User: The target is a flagellar synthesis protein from Oxalobacteraceae, possibly a single domain of it.

Target sequence: MDSHEVLSLYESVADITRQMLDAARVGNWEQLAELESRCSTQVAMIKDGEPSAAMTGVVRERKVKIIRKILEDDRQIRDITEPWMARLTTIMNNASNDRNAAQTNPTS

Starting nanobody, numbered sequentially: EVQLVESGGGLVQAGGSLRLSCVASGIIEDVDTMAWYRQPPGNERDWVATIIPPYINYADSVKGRFTVSRDNAKNTLYLQMNSLEPEDTATYYCWDKITEIWGQGTLVTVSS

Structure prediction before any mutation:
């Protein structure tokens, strides 16, 4: 894997992560989940060979900027989604408890 | 000038567990985007796992047995290795994706 291929993968991840942030900001959770799946696929390609790319100079500076952008956008996504996920977990626990109580209640 | 220090390697019987640590210091400010690699005796360095938050990806050979985690307060990356097999015998290295610095490695030997 050469430095161009590595940068291209990082650029793709950064682009998808920004789209995820945009989806989170407007509450489009279905799009967020779809984008997460696409992003995960791109991240999985960043593996063997990356250390061999031997990035230096401008190419390395670009990689660092891209990684920092990914991390900042990810942080903002989590700031939006974590409070919502906590509320959803509470709602689902209440619904699960209600379903379990209904299943175990003698009806006859 | 040591900036990534792996530890926790040693001799363990097959089926056992080890937890490796990778402590970052100096110009390596965080362990947010890191990877684990391993070099079996007499072989090339193989990819083990990558963390690019929120994603953690594993090589197929270790999936379900190895777990990466972080303690940002200690600037430390961990590799929990369970159900170890003789084929996991290798020197394990952490690698920082930002600075592209390697650790010195920690040897893991799994006996049958």
């Amino acid at each position: 894997m050469d430095s161009h291929e590595v940068l291209s993968l990082y650029e793709s991840v950064a682009d998808i992560t920004r789209q995820m942030l945009d989806a989170a900001r407007v509450g489009n959770w279905e799009q967020l989940a779809e984008l997460e799946s696409r992003c995960s696929t791109q991240v999985a390609m960043i593996k063997d060979g990356e250390p061999s790319a031997a990035m230096t100079g401008v190419v390395r500076e670009r990689k660092v900027k891209i990684i920092r952008k990914i991390l900042e956008d990810d942080r903002q996504i989590r700031d939006i989604t974590e409070p919502w996920m906590a509320r959803l977990t509470t709602i689902m626990n209440n619904a699960s408890n209600d379903r379990n109580a209904a299943q175990t209640n003698p009806t006859s | 000038e040591v900036q990534l220090v792996e530890s926790g390697g040693g001799l363990v019987q097959a089926g056992g567990s080890l937890r490796l640590s990778c402590v970052a210091s100096g110009i390596i400010e965080d362990v947010d985007t890191m990877a684990w690699y391993r070099q079996p005796p007499g072989n090339e360095r193989d990819w083990v796992a990558t963390i690019i938050p929120p994603y953690i990806n594993y090589a197929d050979s270790v999936k379900g047995r190895f777990t990466v985690s972080r303690d940002n307060a200690k600037n430390t990356l961990y590799l929990q290795m369970n159900s170890l097999e003789p084929e996991d015998t290798a020197t394990y290295y952490c690698w920082d994706k930002i600075t592209e610095i390697w650790g010195q490695g920690t040897l893991v030997t799994v006996s049958s």

Reply: Every structure and binding outcome here is predicted rather than measured.

User: The binder's T33, in CDR1, rests against target I67 and L71. Should the substitution T33E go into affinity maturation?

Reply: No, it seems to undermine predicted binding severely. The candidate has no reliable docked arrangement, probably because a longer, charged side chain suits this hydrophobic patch poorly. The starting design remains the template, the best so far, on which each candidate is built.

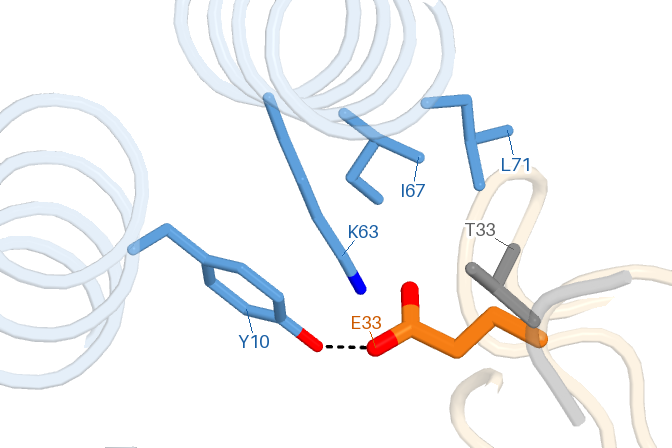
T33E with target Y10, K63, I67 and L71; the old side chain is gray, the new one orange and target residues blue. Here and below, any dashes link polar atoms that lie close in one sampled model; the description keeps to bonds found in a majority of the models.

User: In CDR3, I98 touches target V64 and I67. Does I98V give the target a stronger partner than the template?

Reply: No, an equivalent one is predicted, so the template stays. Valine reaches both residues, suggesting that isoleucine's extra carbon adds little.

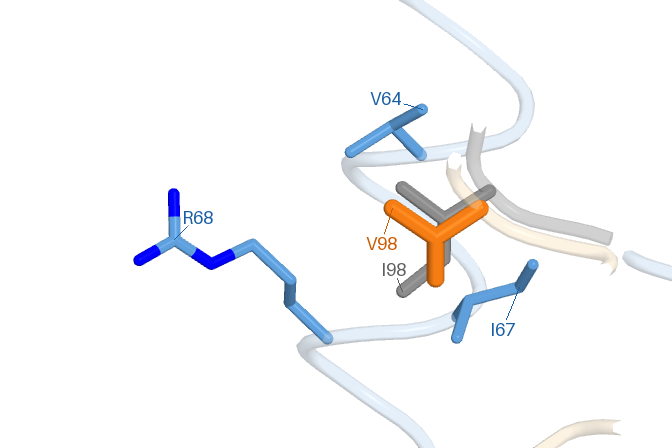
I98V beside target V64, I67 and R68.

User: D30 in CDR1 forms a salt bridge with target R68. Does D30L improve, impair or maintain binding?

Reply: It likely impairs it, according to the prediction. Leucine finds no lasting contact, and losing the charge pair is the probable cost.

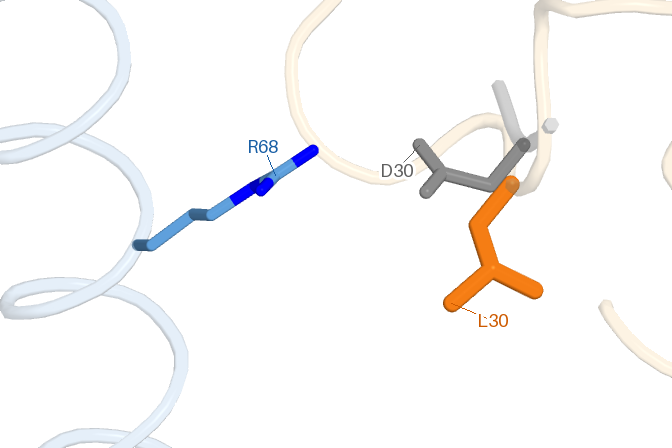
D30L with target R68.

User: K97 in CDR3 pairs with target E50, and its backbone hydrogen-bonds to target K63. Does K97I make the association less stable?

Reply: Yes, the modelled association becomes less stable. The backbone bond survives, but the salt bridge goes, as do contacts from binder T33 to target I67 and binder W47 to target D48. Isoleucine apparently offers nothing in exchange.

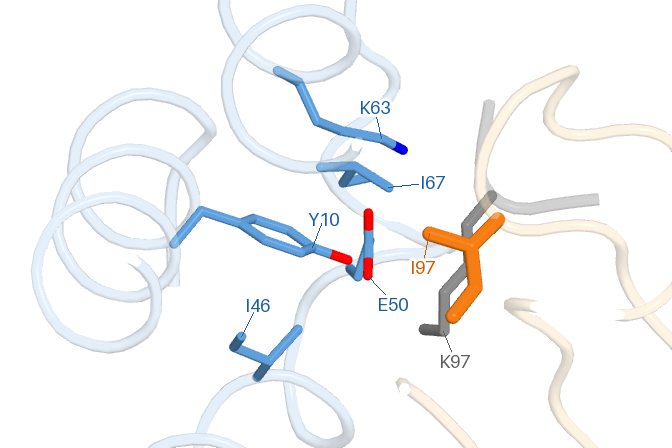
K97I among target Y10, I46, E50, K63 and I67.

User: P54 in CDR2 only grazes target D74. Does P54K leave affinity intact?

Reply: No, predicted affinity drops. Lysine forms a salt bridge with D74 and touches target E36, and binder P53 also reaches D74, while binder W47 loses its backbone hydrogen bond to target D48. Proline's rigidity may be worth more to this loop than a charge pair.

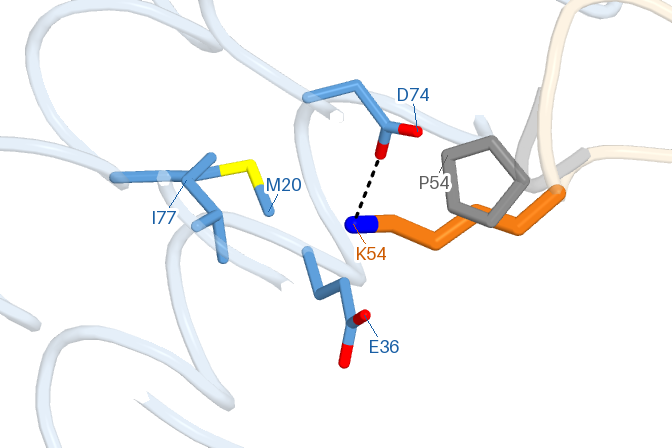
P54K near target M20, E36, D74 and I77.

User: N57 in CDR2 lies against target A44. Should N57D go into affinity maturation?

Reply: It is optional, since predicted binding seems unaffected, and the template keeps N57. The similarly sized aspartate still touches A44. Binder Y55 gains a hydrogen bond to target T17 but leaves target S40, and binder I52 leaves target V43, so the changes may cancel.

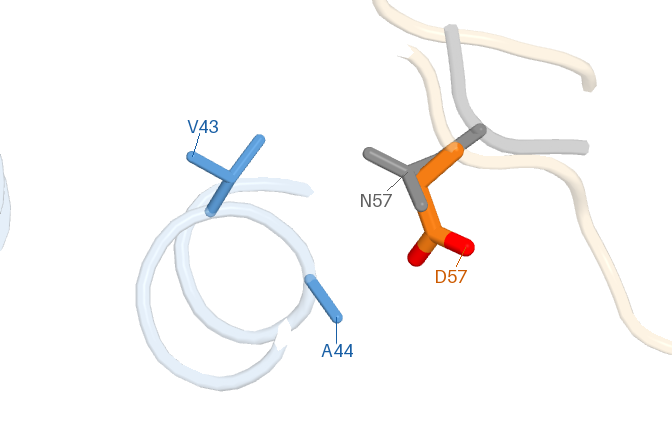
N57D beside target V43 and A44.

User: Back at I98, which meets target V64 and I67, does I98L make a stronger partner?

Reply: No, the prediction is for an equivalent one, and I98 stays. Leucine keeps both contacts, as valine does, so this spot appears to accept aliphatic side chains of several shapes.

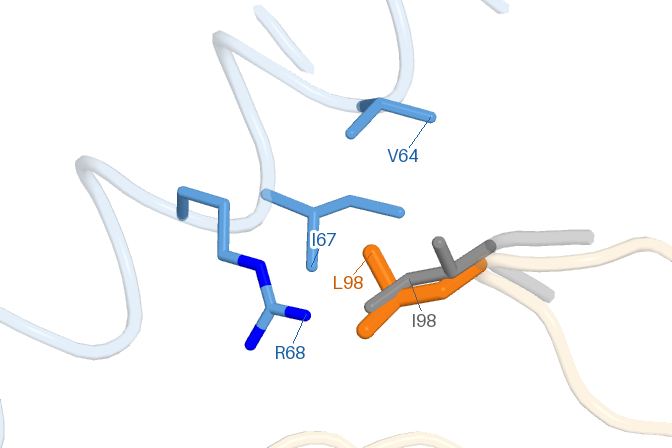
I98L beside target V64, I67 and R68.

User: W95 in CDR3 sits against target E50 and P51. What is the estimate for W95K?

Reply: It likely impairs predicted binding heavily, and no dependable complex emerges. Lysine could in principle pair with E50, but a thin, flexible chain probably cannot replace the broad ring against this target loop.

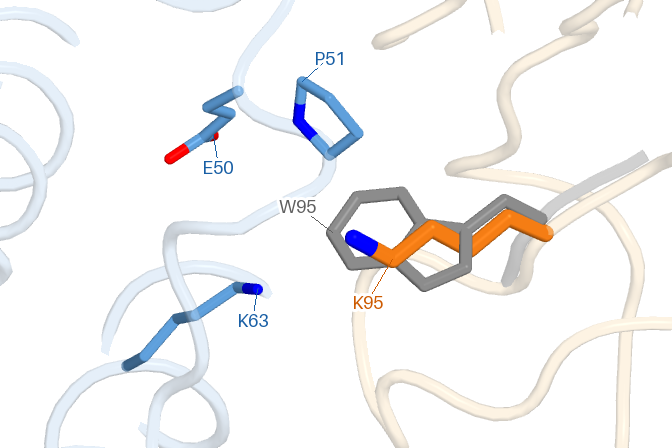
W95K with target E50, P51 and K63.

User: I28 in CDR1 has no consistent contact with the target. Does I28T destabilize the association?

Reply: Yes, the association is predicted to be less stable. Threonine makes no consistent contact either, so the contacts do not explain the loss.

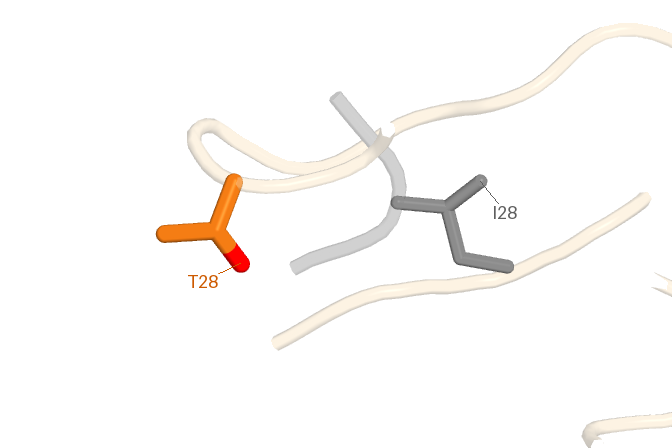
I28T, with the old binder laid onto the new pose and no target residue close enough to draw.

User: The template still has K97, with its salt bridge to target E50 and backbone bond to target K63. Does K97F leave affinity intact?

Reply: Predicted affinity actually increases, and this candidate becomes the template. Phenylalanine gives up the salt bridge but keeps the backbone bond and meets target Y10. Binder Y55 gains a hydrogen bond to target T17, while binder Y37 loses its bond to target K47 and binder W47 parts from target D48. Aromatic contact with Y10, which isoleucine does not reach, plausibly outweighs the losses.

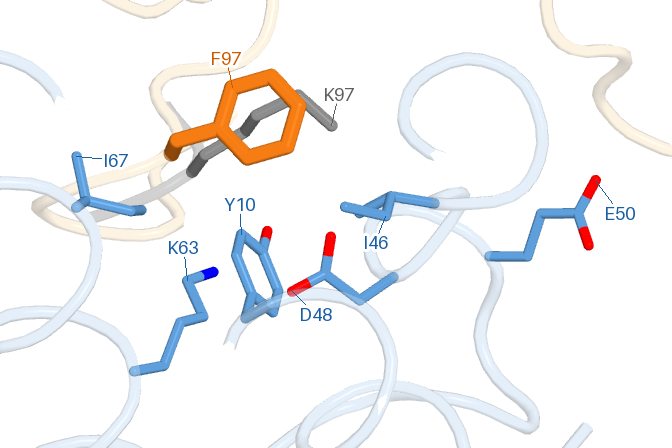
K97F among target Y10, I46, D48, E50, K63 and I67.

User: F97 now touches target Y10 and holds the backbone bond to target K63. Should F97R go into affinity maturation?

Reply: No, it seems to undermine predicted binding greatly. Arginine keeps the backbone bond, hydrogen-bonds to Y10 and lies against both Y10 and target I67. In CDR2, Y55 gains a bond to the backbone of target E36 but loses target T17 and M20, and P54 loses target D74. A charge may sit poorly between Y10 and I67, unsettling the fit farther away.

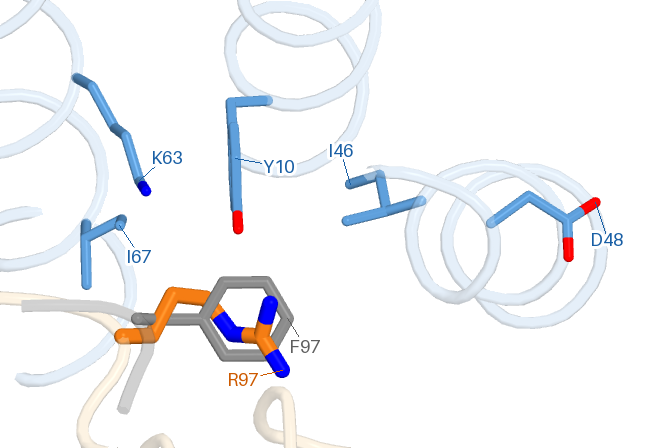
F97R among target Y10, I46, D48, K63 and I67.

User: Y55 in CDR2 nestles among target V13, M20, E36, C39, S40 and V43 and hydrogen-bonds to target T17. Does Y55F make a stronger partner?

Reply: No, a weaker one is expected. The ring keeps its neighbours except S40, but without the hydroxyl it cannot bond to T17. That bond probably helps anchor the ring.

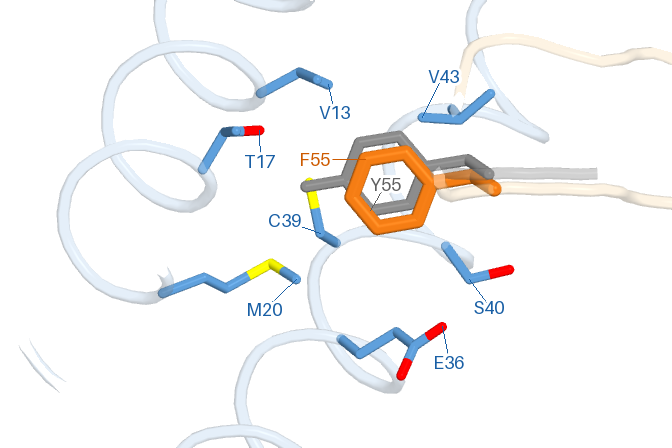
Y55F among target V13, T17, M20, E36, C39, S40 and V43.

User: In this template, N57 touches target A44 and hydrogen-bonds to both the backbone and side chain of target S40. How does N57S affect binding?

Reply: It likely improves predicted binding, and the new template carries both K97F and N57S. Serine keeps A44 and the bond to the S40 backbone, though the side-chain bond goes and binder Y55 no longer touches S40. Contacts alone do not explain the gain; a smaller polar residue may fit this helix more comfortably than asparagine or aspartate.

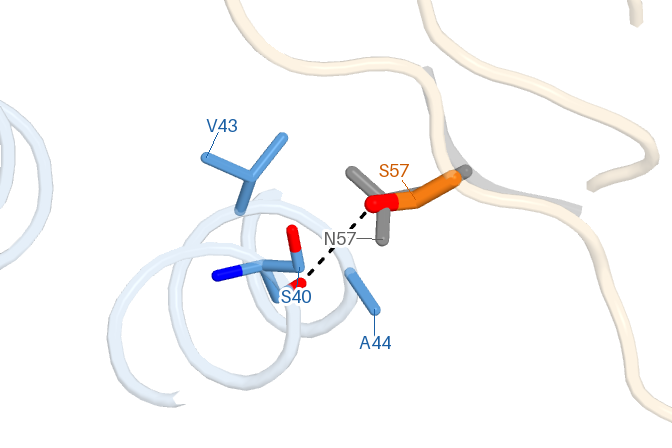
N57S beside target S40, V43 and A44.

User: T33 still rests on target I67 and L71. Does T33L make the association less stable?

Reply: Yes, far less stable in the prediction, with no trustworthy binding pose. Hydrophobic leucine fares as poorly as charged glutamate, which suggests that room is limited or that threonine's particular shape and hydroxyl matter.

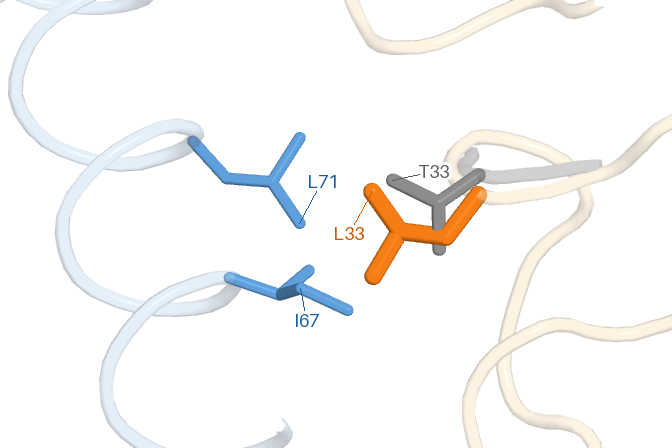
T33L laid onto the earlier design's pose, with target I67 and L71.

User: P53 in CDR2 leans on target L71. Does P53A leave affinity intact?

Reply: No, computed affinity drops sharply. Alanine only brushes L71 and target D74, although binder I52 now touches target V43. The proline ring probably both covers L71 and holds the loop in shape.

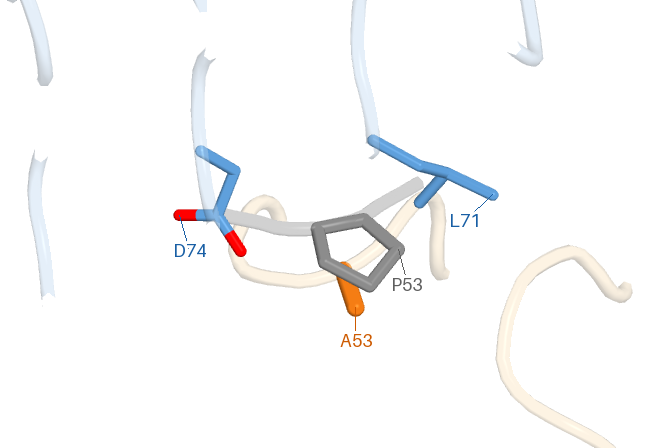
P53A with target L71 and D74.

User: P54 now sits against target D74. Should P54R go into affinity maturation?

Reply: No, it seems to undermine predicted binding badly. Arginine forms salt bridges with target E36 and D74, and binder P53 reaches D74. However, binder D32 loses target L71, binder Y55 loses target V13, and binder I98 loses its backbone bond to target R60. As with lysine, the new charge pairing seems not to repay disturbing the proline loop.

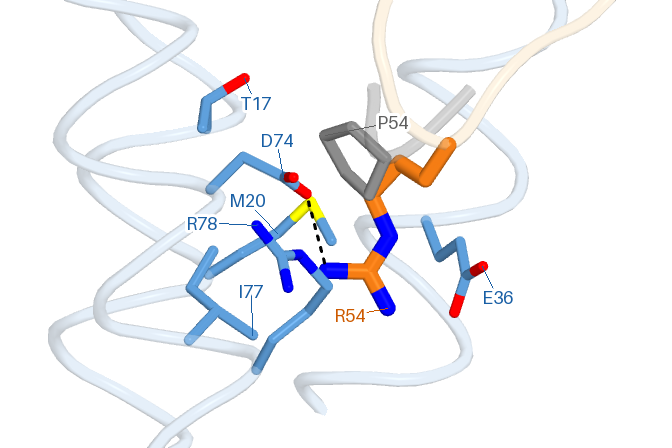
P54R near target T17, M20, E36, D74, I77 and R78.

User: With S57 in place, F97 still meets target Y10 and bonds through its backbone to target K63. Does F97R make a stronger partner in this template?

Reply: No, a weaker one is predicted, though the drop is smaller than before. Arginine again bonds to Y10 and K63 and touches target I67, and it adds a salt bridge to target D48. Even so, a neutral ring appears to suit the site better, and F97 stays.

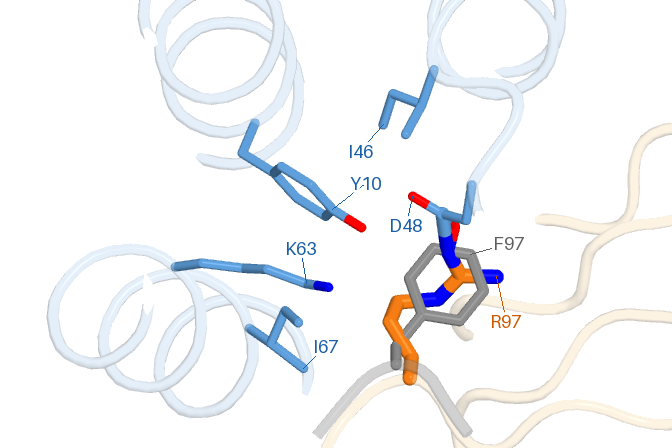
F97R in the S57 template, among target Y10, I46, D48, K63 and I67.

User: Which design comes out best overall?

Reply: The one carrying K97F and N57S, which is predicted to bind better than the start and has a confidently modelled interface.

Its sequence: EVQLVESGGGLVQAGGSLRLSCVASGIIEDVDTMAWYRQPPGNERDWVATIIPPYISYADSVKGRFTVSRDNAKNTLYLQMNSLEPEDTATYYCWDFITEIWGQGTLVTVSS

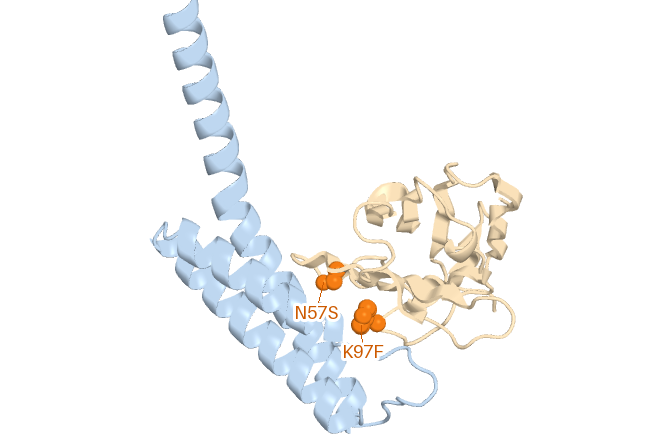
The final complex, with the target pale blue, the binder pale orange and side chains that differ from the start as orange spheres.

User: What does this target want from a binder?

Reply: The predictions favor two aromatic anchors on its helices: binder F97 against target Y10, and binder Y55 among target V13, M20, C39 and V43, with its hydroxyl bonded to T17. The target's hydrophobic stretch of V64, I67 and L71 is best served by threonine at binder position 33, proline at 53, and isoleucine, valine or leucine at 98.

They also favor an acidic D30 opposite target R68, a small polar S57 beside target S40 and A44, and the broad W95, which in the best design lies on target D48 and G49. P54 and I28 are worth keeping, even though I28 makes no steady contact.

The models argue against enlarging binder position 33, removing either CDR2 proline, dropping the Y55 hydroxyl, or placing isoleucine at 97. They also disfavor the positive residues tried at 54, 95 and 97: despite the acidic target residues nearby, added salt bridges do not appear to make up for a poorer fit.